# Editing a helical minibinder against a DUF4166 domain-containing protein

The starting design is a helical minibinder of 91 residues that lies against an aromatic surface of its target, a DUF4166 domain-containing protein from Rubripirellula. All structures and effects on binding described here come from computation, and none has been measured.

Target sequence: MSKNPFSPSLLIADEKGVCGDVRLVRSSFLFRVIDLGLPLPCRLTYSGWWFLQRVWIDDRKVWSTVSWLALARRIEFPLPADLDERRRTIRIEIDFRPGLMIRRFRVWVGEELALDQIS

Starting binder sequence: MSLDEKVIKLLEEVVEEHYKQEGVDKEEQRESIKIVKDVIKKASKSQKKIIKSLLKKIKKAFKDGDYAAAVELLAKLQMVLVKVVKEAKAQ

Computed backbone of the complex, before any changes:
């Protein structure tokens, strides 16, 4: 808890996802940390700060883009093969409201909706 | 030191501290700093003064350990930078 590498903020979440193996760990401005338990445990981190949208699985950056005025609302990448032999696609769908506030943050693992956070 | 140089120095300090608090790797910090420096170069003099003022407040919030206040001000700074980009593209 005090040794969380992503430092605590006032918007610490500890919410279960749609399935029991998924948990929203952190939720703040343009920032989300999600623990995925399938097929192997891993941590997904999303950041949209500073005109860069980036996604990490654990310490490995798996997706990034430069986003000037229009933030990407749909992000897709295959899981690293060492975490999933089937290389299921992670899909992130983000709904924004004015001021770059995330209204809805959805995470799909293959065909399964893993997280559906409304904030 | 010029206004640009003062603003860029403050920006580097603030972005570094922000990412340090979020546990983001130094290489990722450099990429963000590079991008935002380019945005600041497009800002008007009045916009640069607003950005400088925000950066000073953010630095103070970090020094005071008030991370919630720092993040709120960082979000405002991000929106000011978005306005700079929007105006630069619109002419």
């Amino acid at each position: 808890m005090s040794k969380n590498p992503f430092s605590p903020s006032l918007l610490i979440a500890d919410e279960k996802g749609v399935c029991g193996d998924v948990r929203l760990v952190r939720s703040s401005f343009l920032f989300r940390v999600i623990d995925l338990g399938l097929p192997l445990p891993c941590r997904l981190t999303y950041s949209g700060w500073w005109f860069l949208q980036r996604v990490w699985i654990d310490d490995r950056k798996v997706w990034s883009t430069v986003s000037w005025l229009a933030l990407a609302r749909r992000i897709e990448f295959p899981l690293p093969a060492d975490l999933d032999e089937r290389r299921r696609t992670i899909r992130i769908e983000i709904d924004f409201r004015p001021g770059l506030m995330i209204r809805r943050f959805r995470v799909w693992v293959g065909e399964e909706l893993a997280l559906d956070q409304i904030s | 030191m010029s206004l640009d140089e003062k603003v860029i120095k403050l920006l580097e300090e603030v972005v570094e501290e922000h990412y340090k608090q979020e546990g983001v790797d130094k290489e990722e910090q450099r990429e963000s700093i590079k991008i935002v420096k380019d945005v600041i170069k497009k800002a008007s003099k009045s916009q640069k003064k607003i950005i400088k003022s925000l950066l000073k407040k953010i630095k103070k919030a970090f020094k005071d350990g008030d991370y919630a206040a720092a993040v709120e001000l960082l979000a405002k700074l991000q929106m000011v930078l978005v306005k700079v980009v929007k105006e630069a593209k619109a002419q």

Binder helices 1, 2 and 4 surround the target's Trp50. Beside this pocket, binder Ile35, Val39 and Val85 meet target Phe51 and Trp68, while binder Glu28 and Glu31 form salt bridges with target Arg54 and Lys61. Every edit is made in the binder, and each variant is compared with the template, the best design up to that point.

## Glutamate 22 to leucine

Changing glutamate 22 to leucine is predicted to boost binding. In helix 1, Glu22 lies against target Phe31 and hydrogen-bonds to Trp49. Leucine gives up that bond but keeps Phe31, reaches target Phe6 and makes a backbone hydrogen bond with Arg26, while binder Gln78 gains contact with target Trp49. A nonpolar side chain probably suits these aromatic neighbours better than a charge does. This variant becomes the template.

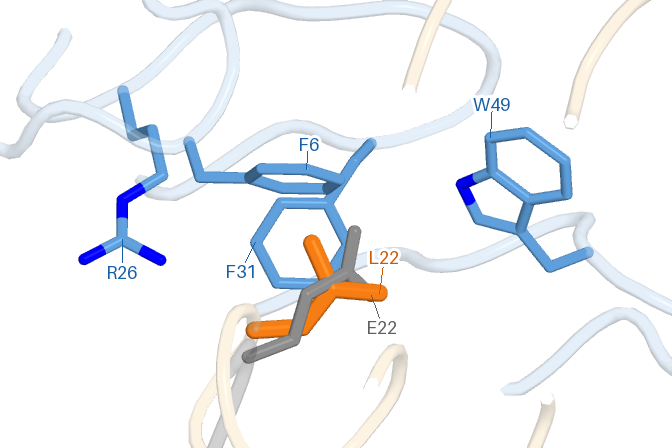
Glutamate 22 (gray, the old side chain) to leucine (orange, the new one), with target Phe6, Arg26, Phe31 and Trp49 in blue. Only one of the repeated predictions is pictured each time, with dashes for its possible hydrogen bonds; the text follows the consensus of the predictions, so the two can differ.

## Leucine 81 to arginine

With leucine 81 changed to arginine, predicted affinity decreases sharply. Leu81, in helix 4, rests against target Trp50 and Phe51. The variant cannot be placed reliably on the target, so its contacts are unknown, but burying a long, charged side chain here is likely to be costly. Leucine stays.

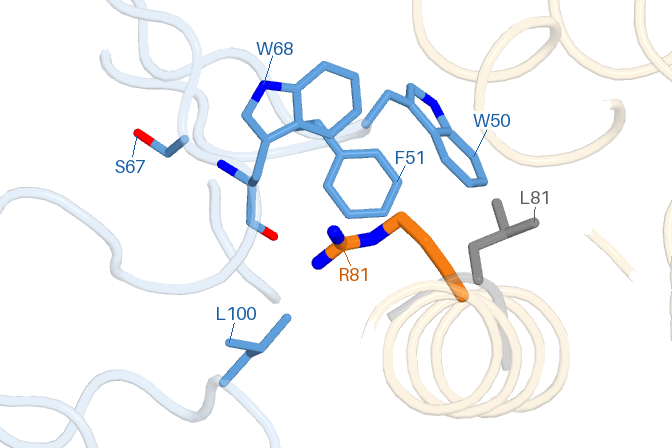
Leucine 81 to arginine, overlaid on the template's pose, with target Trp50, Phe51 and Trp68.

## Leucine 74 to isoleucine

The edit of leucine 74 to isoleucine gives a much poorer predicted binder. Both isomers touch target Trp49 and Trp50 from helix 4, but contacts shift elsewhere. Although some new ones form, binder Gln78 no longer nestles against either tryptophan, and binder Val24 leaves target Trp56. Branching closer to the backbone may disturb the fit around the rings, and the edit is dropped.

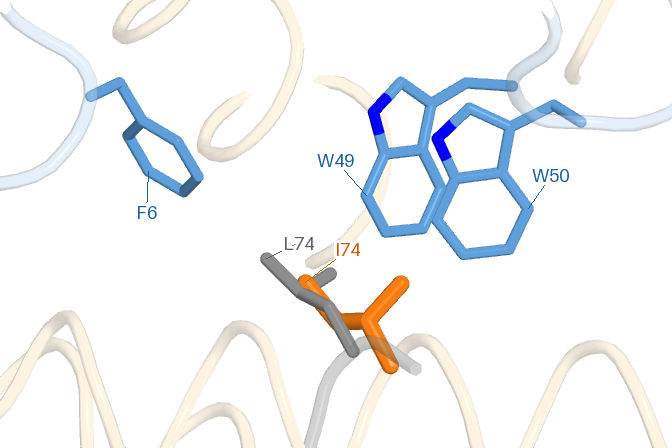
Leucine 74 to isoleucine, with target Phe6, Trp49 and Trp50.

## Phenylalanine 62 to methionine

The modelled interaction gets much weaker on changing phenylalanine 62 to methionine. Phe62, in helix 3, only grazes target Phe6, and methionine makes no lasting target contact. So small a difference does not explain the outcome, though the ring may help support the binder's own fold. The template keeps Phe62.

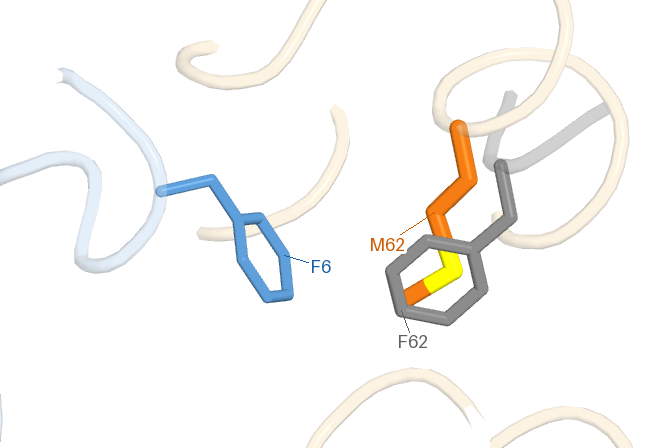
Phenylalanine 62 to methionine, near target Phe6.

## Lysine 52 to leucine

Changing lysine 52 to leucine leaves predicted affinity about the same. Neither side chain at this helix 3 position engages the target consistently, which probably explains why removing the charge matters little. The edit is not carried forward.

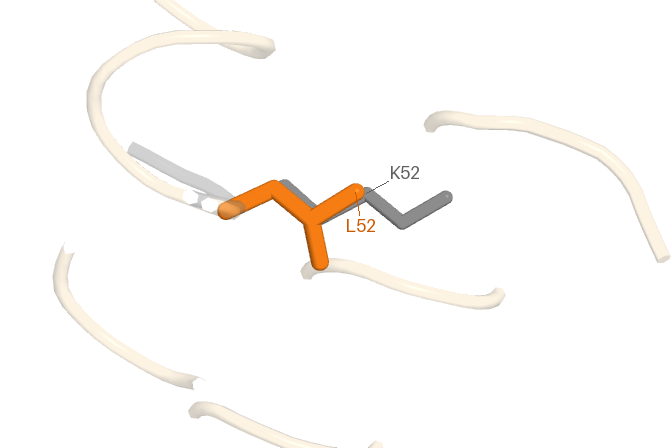
Lysine 52 to leucine, with no target residue near enough to show.

## Leucine 22 to valine

Predicted affinity is far lower after the edit of leucine 22 to valine. Valine still touches target Phe6 and Phe31, but the backbone hydrogen bond with Arg26 disappears, and binder Gln78 and Leu81 lose their packing against target Trp50. The shorter, branched side chain may reach its neighbours only by unsettling the central pocket. Leu22 is retained.

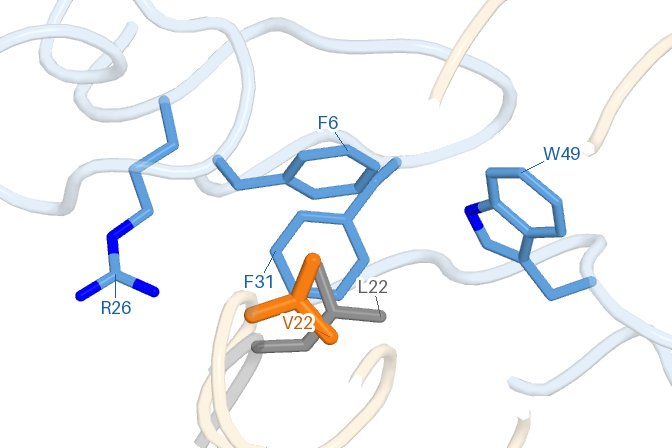
Leucine 22 to valine, with target Phe6, Arg26, Phe31 and Trp49.

## Leucine 22 to glutamine and valine 39 to phenylalanine

Together, leucine 22 to glutamine and valine 39 to phenylalanine are predicted to diminish binding greatly. Gln22 keeps target Phe6 but loses Phe31 and Arg26. In helix 2, Phe39 meets target Phe51 and Trp68 as valine does, yet binder Ile35 loses both, perhaps crowded out by the new ring. Either edit could be responsible, and neither is kept.

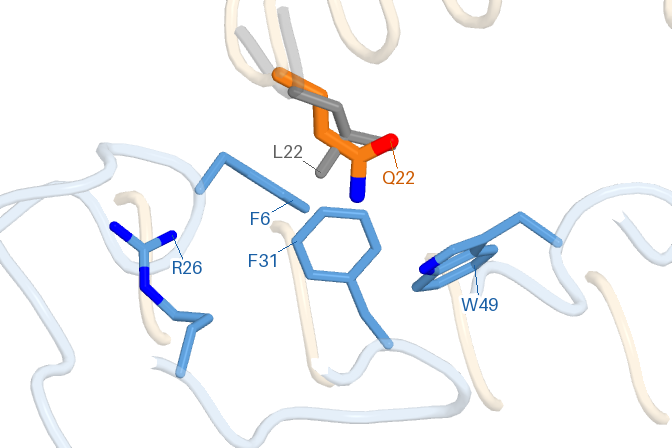
Leucine 22 to glutamine, with target Phe6, Arg26, Phe31 and Trp49.

## Phenylalanine 62 to leucine and glutamine 78 to glycine

Combining phenylalanine 62 to leucine with glutamine 78 to glycine yields a far poorer predicted binder. In the template, Gln78 extends from helix 4 to target Phe29, Trp49 and Trp50, and hydrogen-bonds to the Trp50 backbone. The variant has no dependable bound arrangement. Glycine removes that side chain and may loosen the helix, but its effect cannot be separated from the loss of the Phe62 ring. Both edits are discarded.

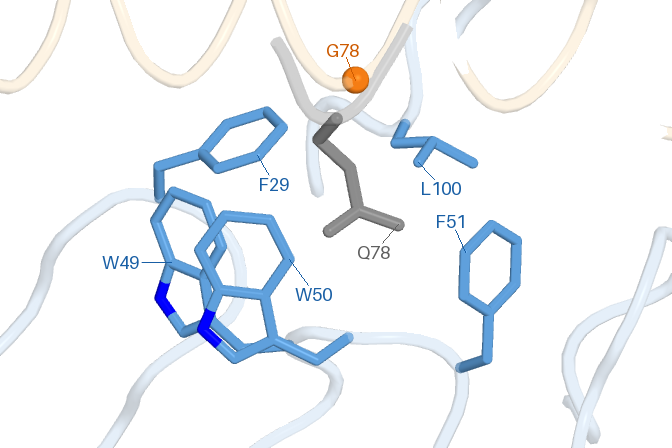
Glutamine 78 to glycine, overlaid on the template's pose, with target Phe29, Trp49, Trp50 and Phe51.

## Glutamate 31 to asparagine and valine 85 to isoleucine

When glutamate 31 to asparagine accompanies valine 85 to isoleucine, predicted affinity decreases steeply. In helix 2, Asn31 only brushes target Leu52, which glutamate lies against. In helix 4, Ile85 keeps valine's target partners, Phe51, Trp68 and Leu69. Packing is lost between binder Val39 and target Phe51, and between binder Gln78 and target Trp50. Shortening one side chain or enlarging the other could alter the fit, and the template stands.

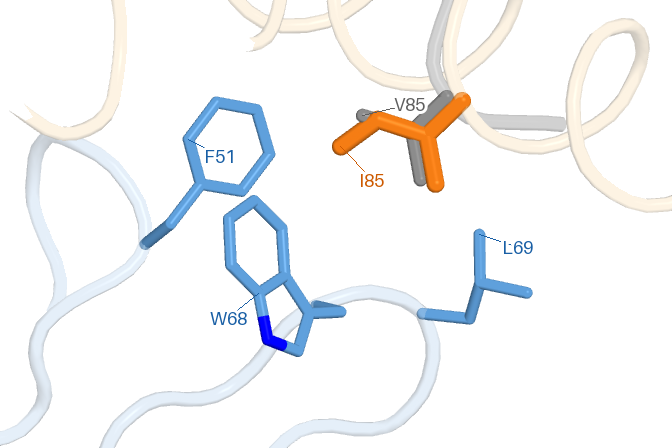
Valine 85 to isoleucine, with target Phe51, Trp68 and Leu69.

## Valine 71 to glutamate

On changing valine 71 to glutamate, the modelled interaction gets stronger. Valine, in helix 4, touches target Pro5 and Phe6, whereas glutamate hydrogen-bonds to target Ser28. A longer side chain that accepts hydrogen bonds appears to reach a polar partner that valine cannot use. Glu71 joins Leu22 in the template.

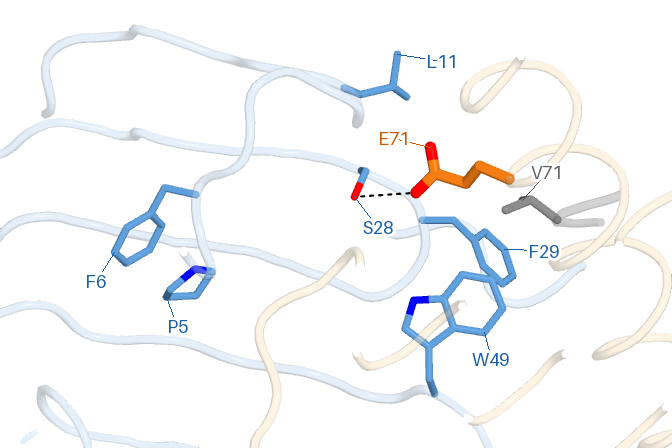
Valine 71 to glutamate, with target Pro5, Phe6, Ser28 and Phe29.

## Tyrosine 67 to glycine

The edit of tyrosine 67 to glycine makes little difference to predicted affinity. Neither residue holds a steady contact with the target, and this part of helix 4 apparently tolerates the added flexibility. With nothing gained, Tyr67 remains.

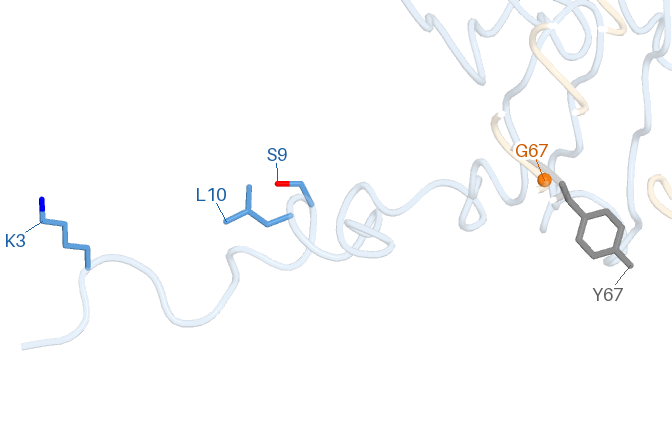
Tyrosine 67 to glycine, with target Lys3, Ser9 and Leu10.

## Lysine 20 to arginine and glutamine 21 to tyrosine

Pairing lysine 20 to arginine with glutamine 21 to tyrosine leaves the modelled interaction essentially unchanged. In helix 1, position 20 has no persistent target partner before or after, and Tyr21 gives up only glutamine's marginal contact with target Arg26. Little seems to change at the interface, and neither edit is adopted.

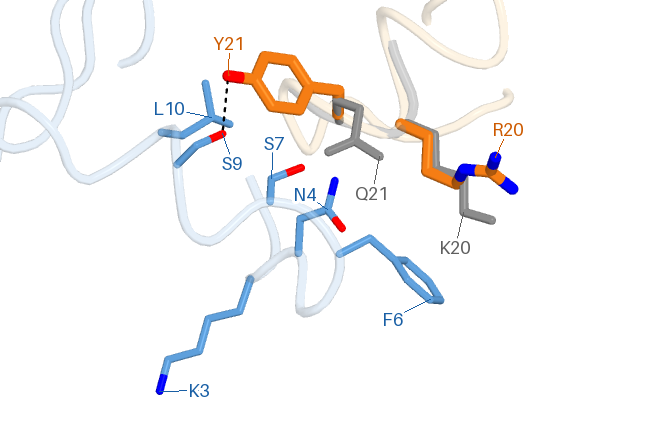
Lysine 20 to arginine and glutamine 21 to tyrosine, with target Lys3, Asn4, Phe6 and Ser7.

## Glutamate 31 to glutamine

Changing glutamate 31 to glutamine gives a comparable predicted binder. Glutamine preserves the contact with target Leu52 and hydrogen-bonds to Arg54, so a neutral side chain of similar length seems to serve as well as the acid. The template keeps glutamate.

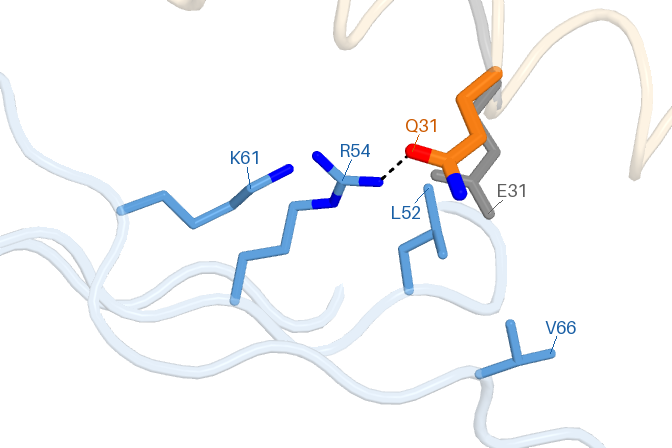
Glutamate 31 to glutamine, with target Leu52, Arg54 and Lys61.

## Tyrosine 19 to aspartate and glutamine 21 to asparagine

Predicted affinity is higher with tyrosine 19 to aspartate and glutamine 21 to asparagine, both in helix 1. Tyr19 leans on target Trp50 and hydrogen-bonds to Arg54, whereas aspartate hydrogen-bonds to Trp50 and forms a salt bridge with Arg54. Asn21 trades a faint contact with target Arg26 for contact with Phe6 and a backbone hydrogen bond with Asn4.

Binder His18 also moves its hydrogen bond from target Trp50 to Trp49, and binder Glu31 gains a salt bridge with target Lys61. This richer polar network plausibly explains the gain, although neither edit can be credited alone. Both enter the template.

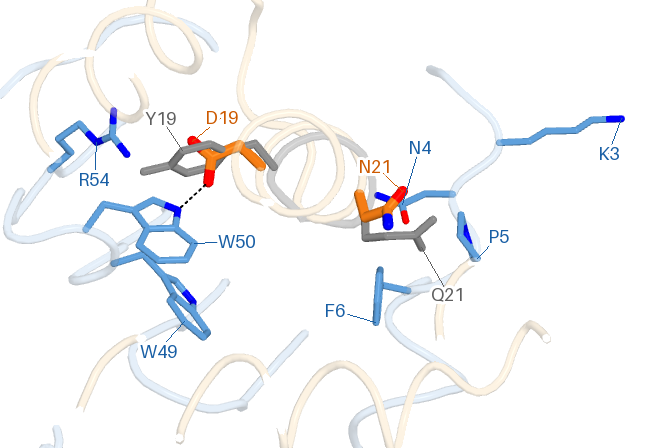
Tyrosine 19 to aspartate and glutamine 21 to asparagine, with target Asn4, Phe6, Trp49, Trp50 and Arg54.

## Glutamate 31 to methionine

Predicted affinity holds roughly level with glutamate 31 to methionine. In the current template, Glu31 touches target Leu52 and forms salt bridges with Arg54 and Lys61, while methionine merely skims Leu52 and Arg54. Those bridges seem to add little, possibly because binder Glu28 pairs with the same residues. The edit is set aside.

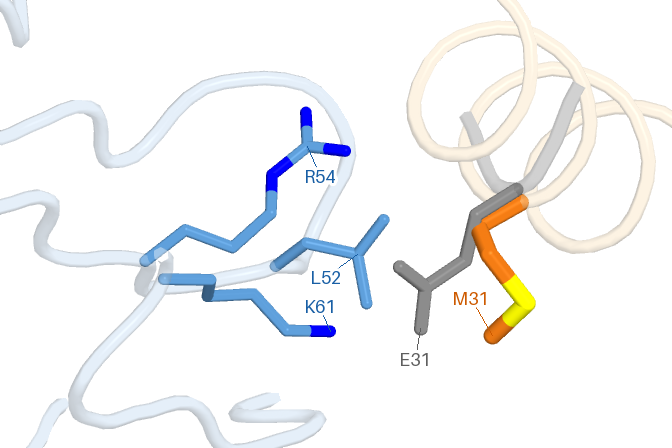
Glutamate 31 to methionine, with target Leu52, Arg54 and Lys61.

## Leucine 81 to tyrosine

Changing leucine 81 to tyrosine is predicted to diminish binding severely. Leucine fits against target Trp50 and Phe51, but no trustworthy placement emerges for the variant. Like arginine, tyrosine is larger and more polar than leucine, which suggests a confined, nonpolar site. Leu81 stays.

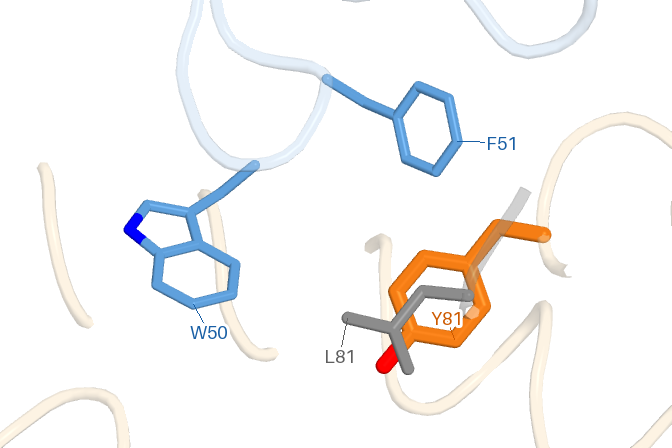
Leucine 81 to tyrosine, overlaid on the template's pose, with target Trp50 and Phe51.

## Leucine 22 to histidine and glutamate 71 to alanine

With leucine 22 to histidine and glutamate 71 to alanine, the modelled interaction gets far weaker. His22 loses leucine's contact with target Phe31. Glu71, which now hydrogen-bonds to the backbone of target Phe29, gives way to an alanine that simply touches that residue. The binder shifts, breaking the polar links from its His18 and Asp19 to target Trp49, Trp50 and Arg54. Either edit or both may remove an anchor, and neither is retained.

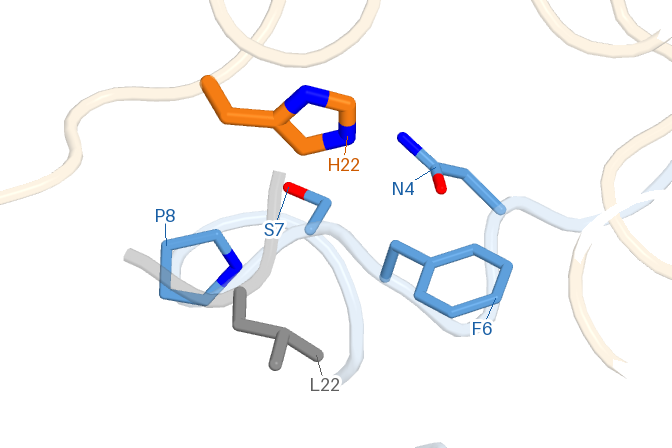
Leucine 22 to histidine, with the old binder overlaid on the new pose, beside target Asn4, Phe6, Ser7 and Pro8.

## Valine 39 to leucine

The edit of valine 39 to leucine lowers predicted affinity. Valine touches both target Phe51 and Trp68, but leucine keeps only Phe51. The compact side chain probably fits better beside the two rings, and it stays.

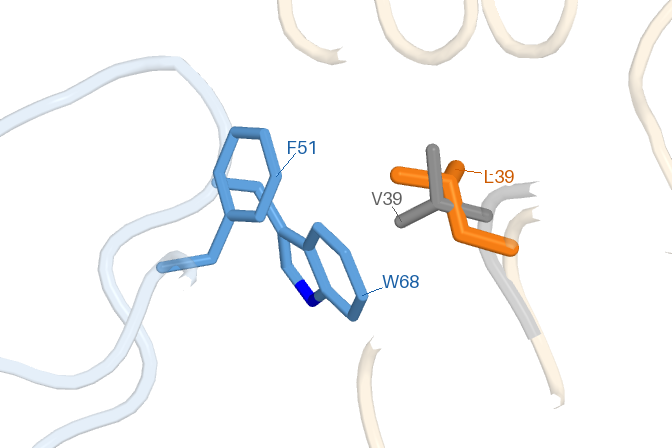
Valine 39 to leucine, with target Phe51 and Trp68.

## The resulting design and the target's preferences

The best design carries tyrosine 19 to aspartate, glutamine 21 to asparagine, glutamate 22 to leucine and valine 71 to glutamate. It is a far better predicted binder than the starting design, and its interface is modelled with confidence.

Final binder sequence: MSLDEKVIKLLEEVVEEHDKNLGVDKEEQRESIKIVKDVIKKASKSQKKIIKSLLKKIKKAFKDGDYAAAEELLAKLQMVLVKVVKEAKAQ

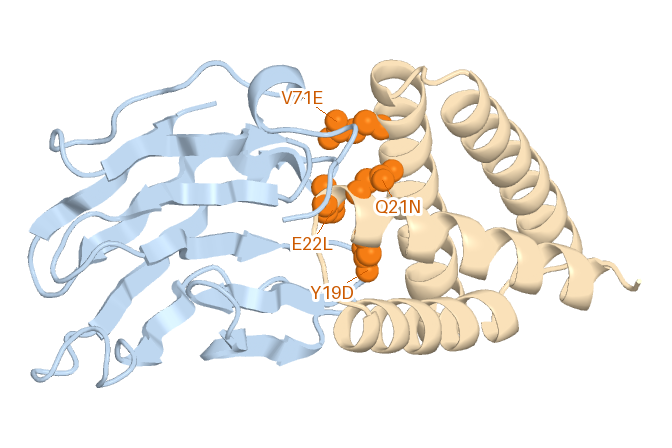
The final complex, with the target in pale blue, the binder in pale orange and the side chains that differ from the start as orange spheres.

The predictions favor a closely fitted, largely nonpolar cradle for target Trp49, Trp50, Phe51 and Trp68. On the binder, this means leucine at 74 and 81 and a compact valine at 39. Ile35, Gln78 and Val85 also line the cradle, although none is tested alone. Leucine is the preferred residue among those tried at 22, beside target Phe31, and Phe62 is worth preserving despite its minimal target contact.

Around this centre, the predictions favor polar side chains with specific partners: glutamate at binder position 71, near target Ser28 and Phe29, and binder Asp19 and Asn21 as a pair, facing target Trp50, Arg54 and Asn4. Binder position 31 accepts glutamine or methionine, and positions 20, 52 and 67 tolerate the edits tried. The changes to avoid are added bulk or charge within the cradle and altered branching at 22 or 74, where even a conservative hydrophobic exchange greatly lowers predicted affinity.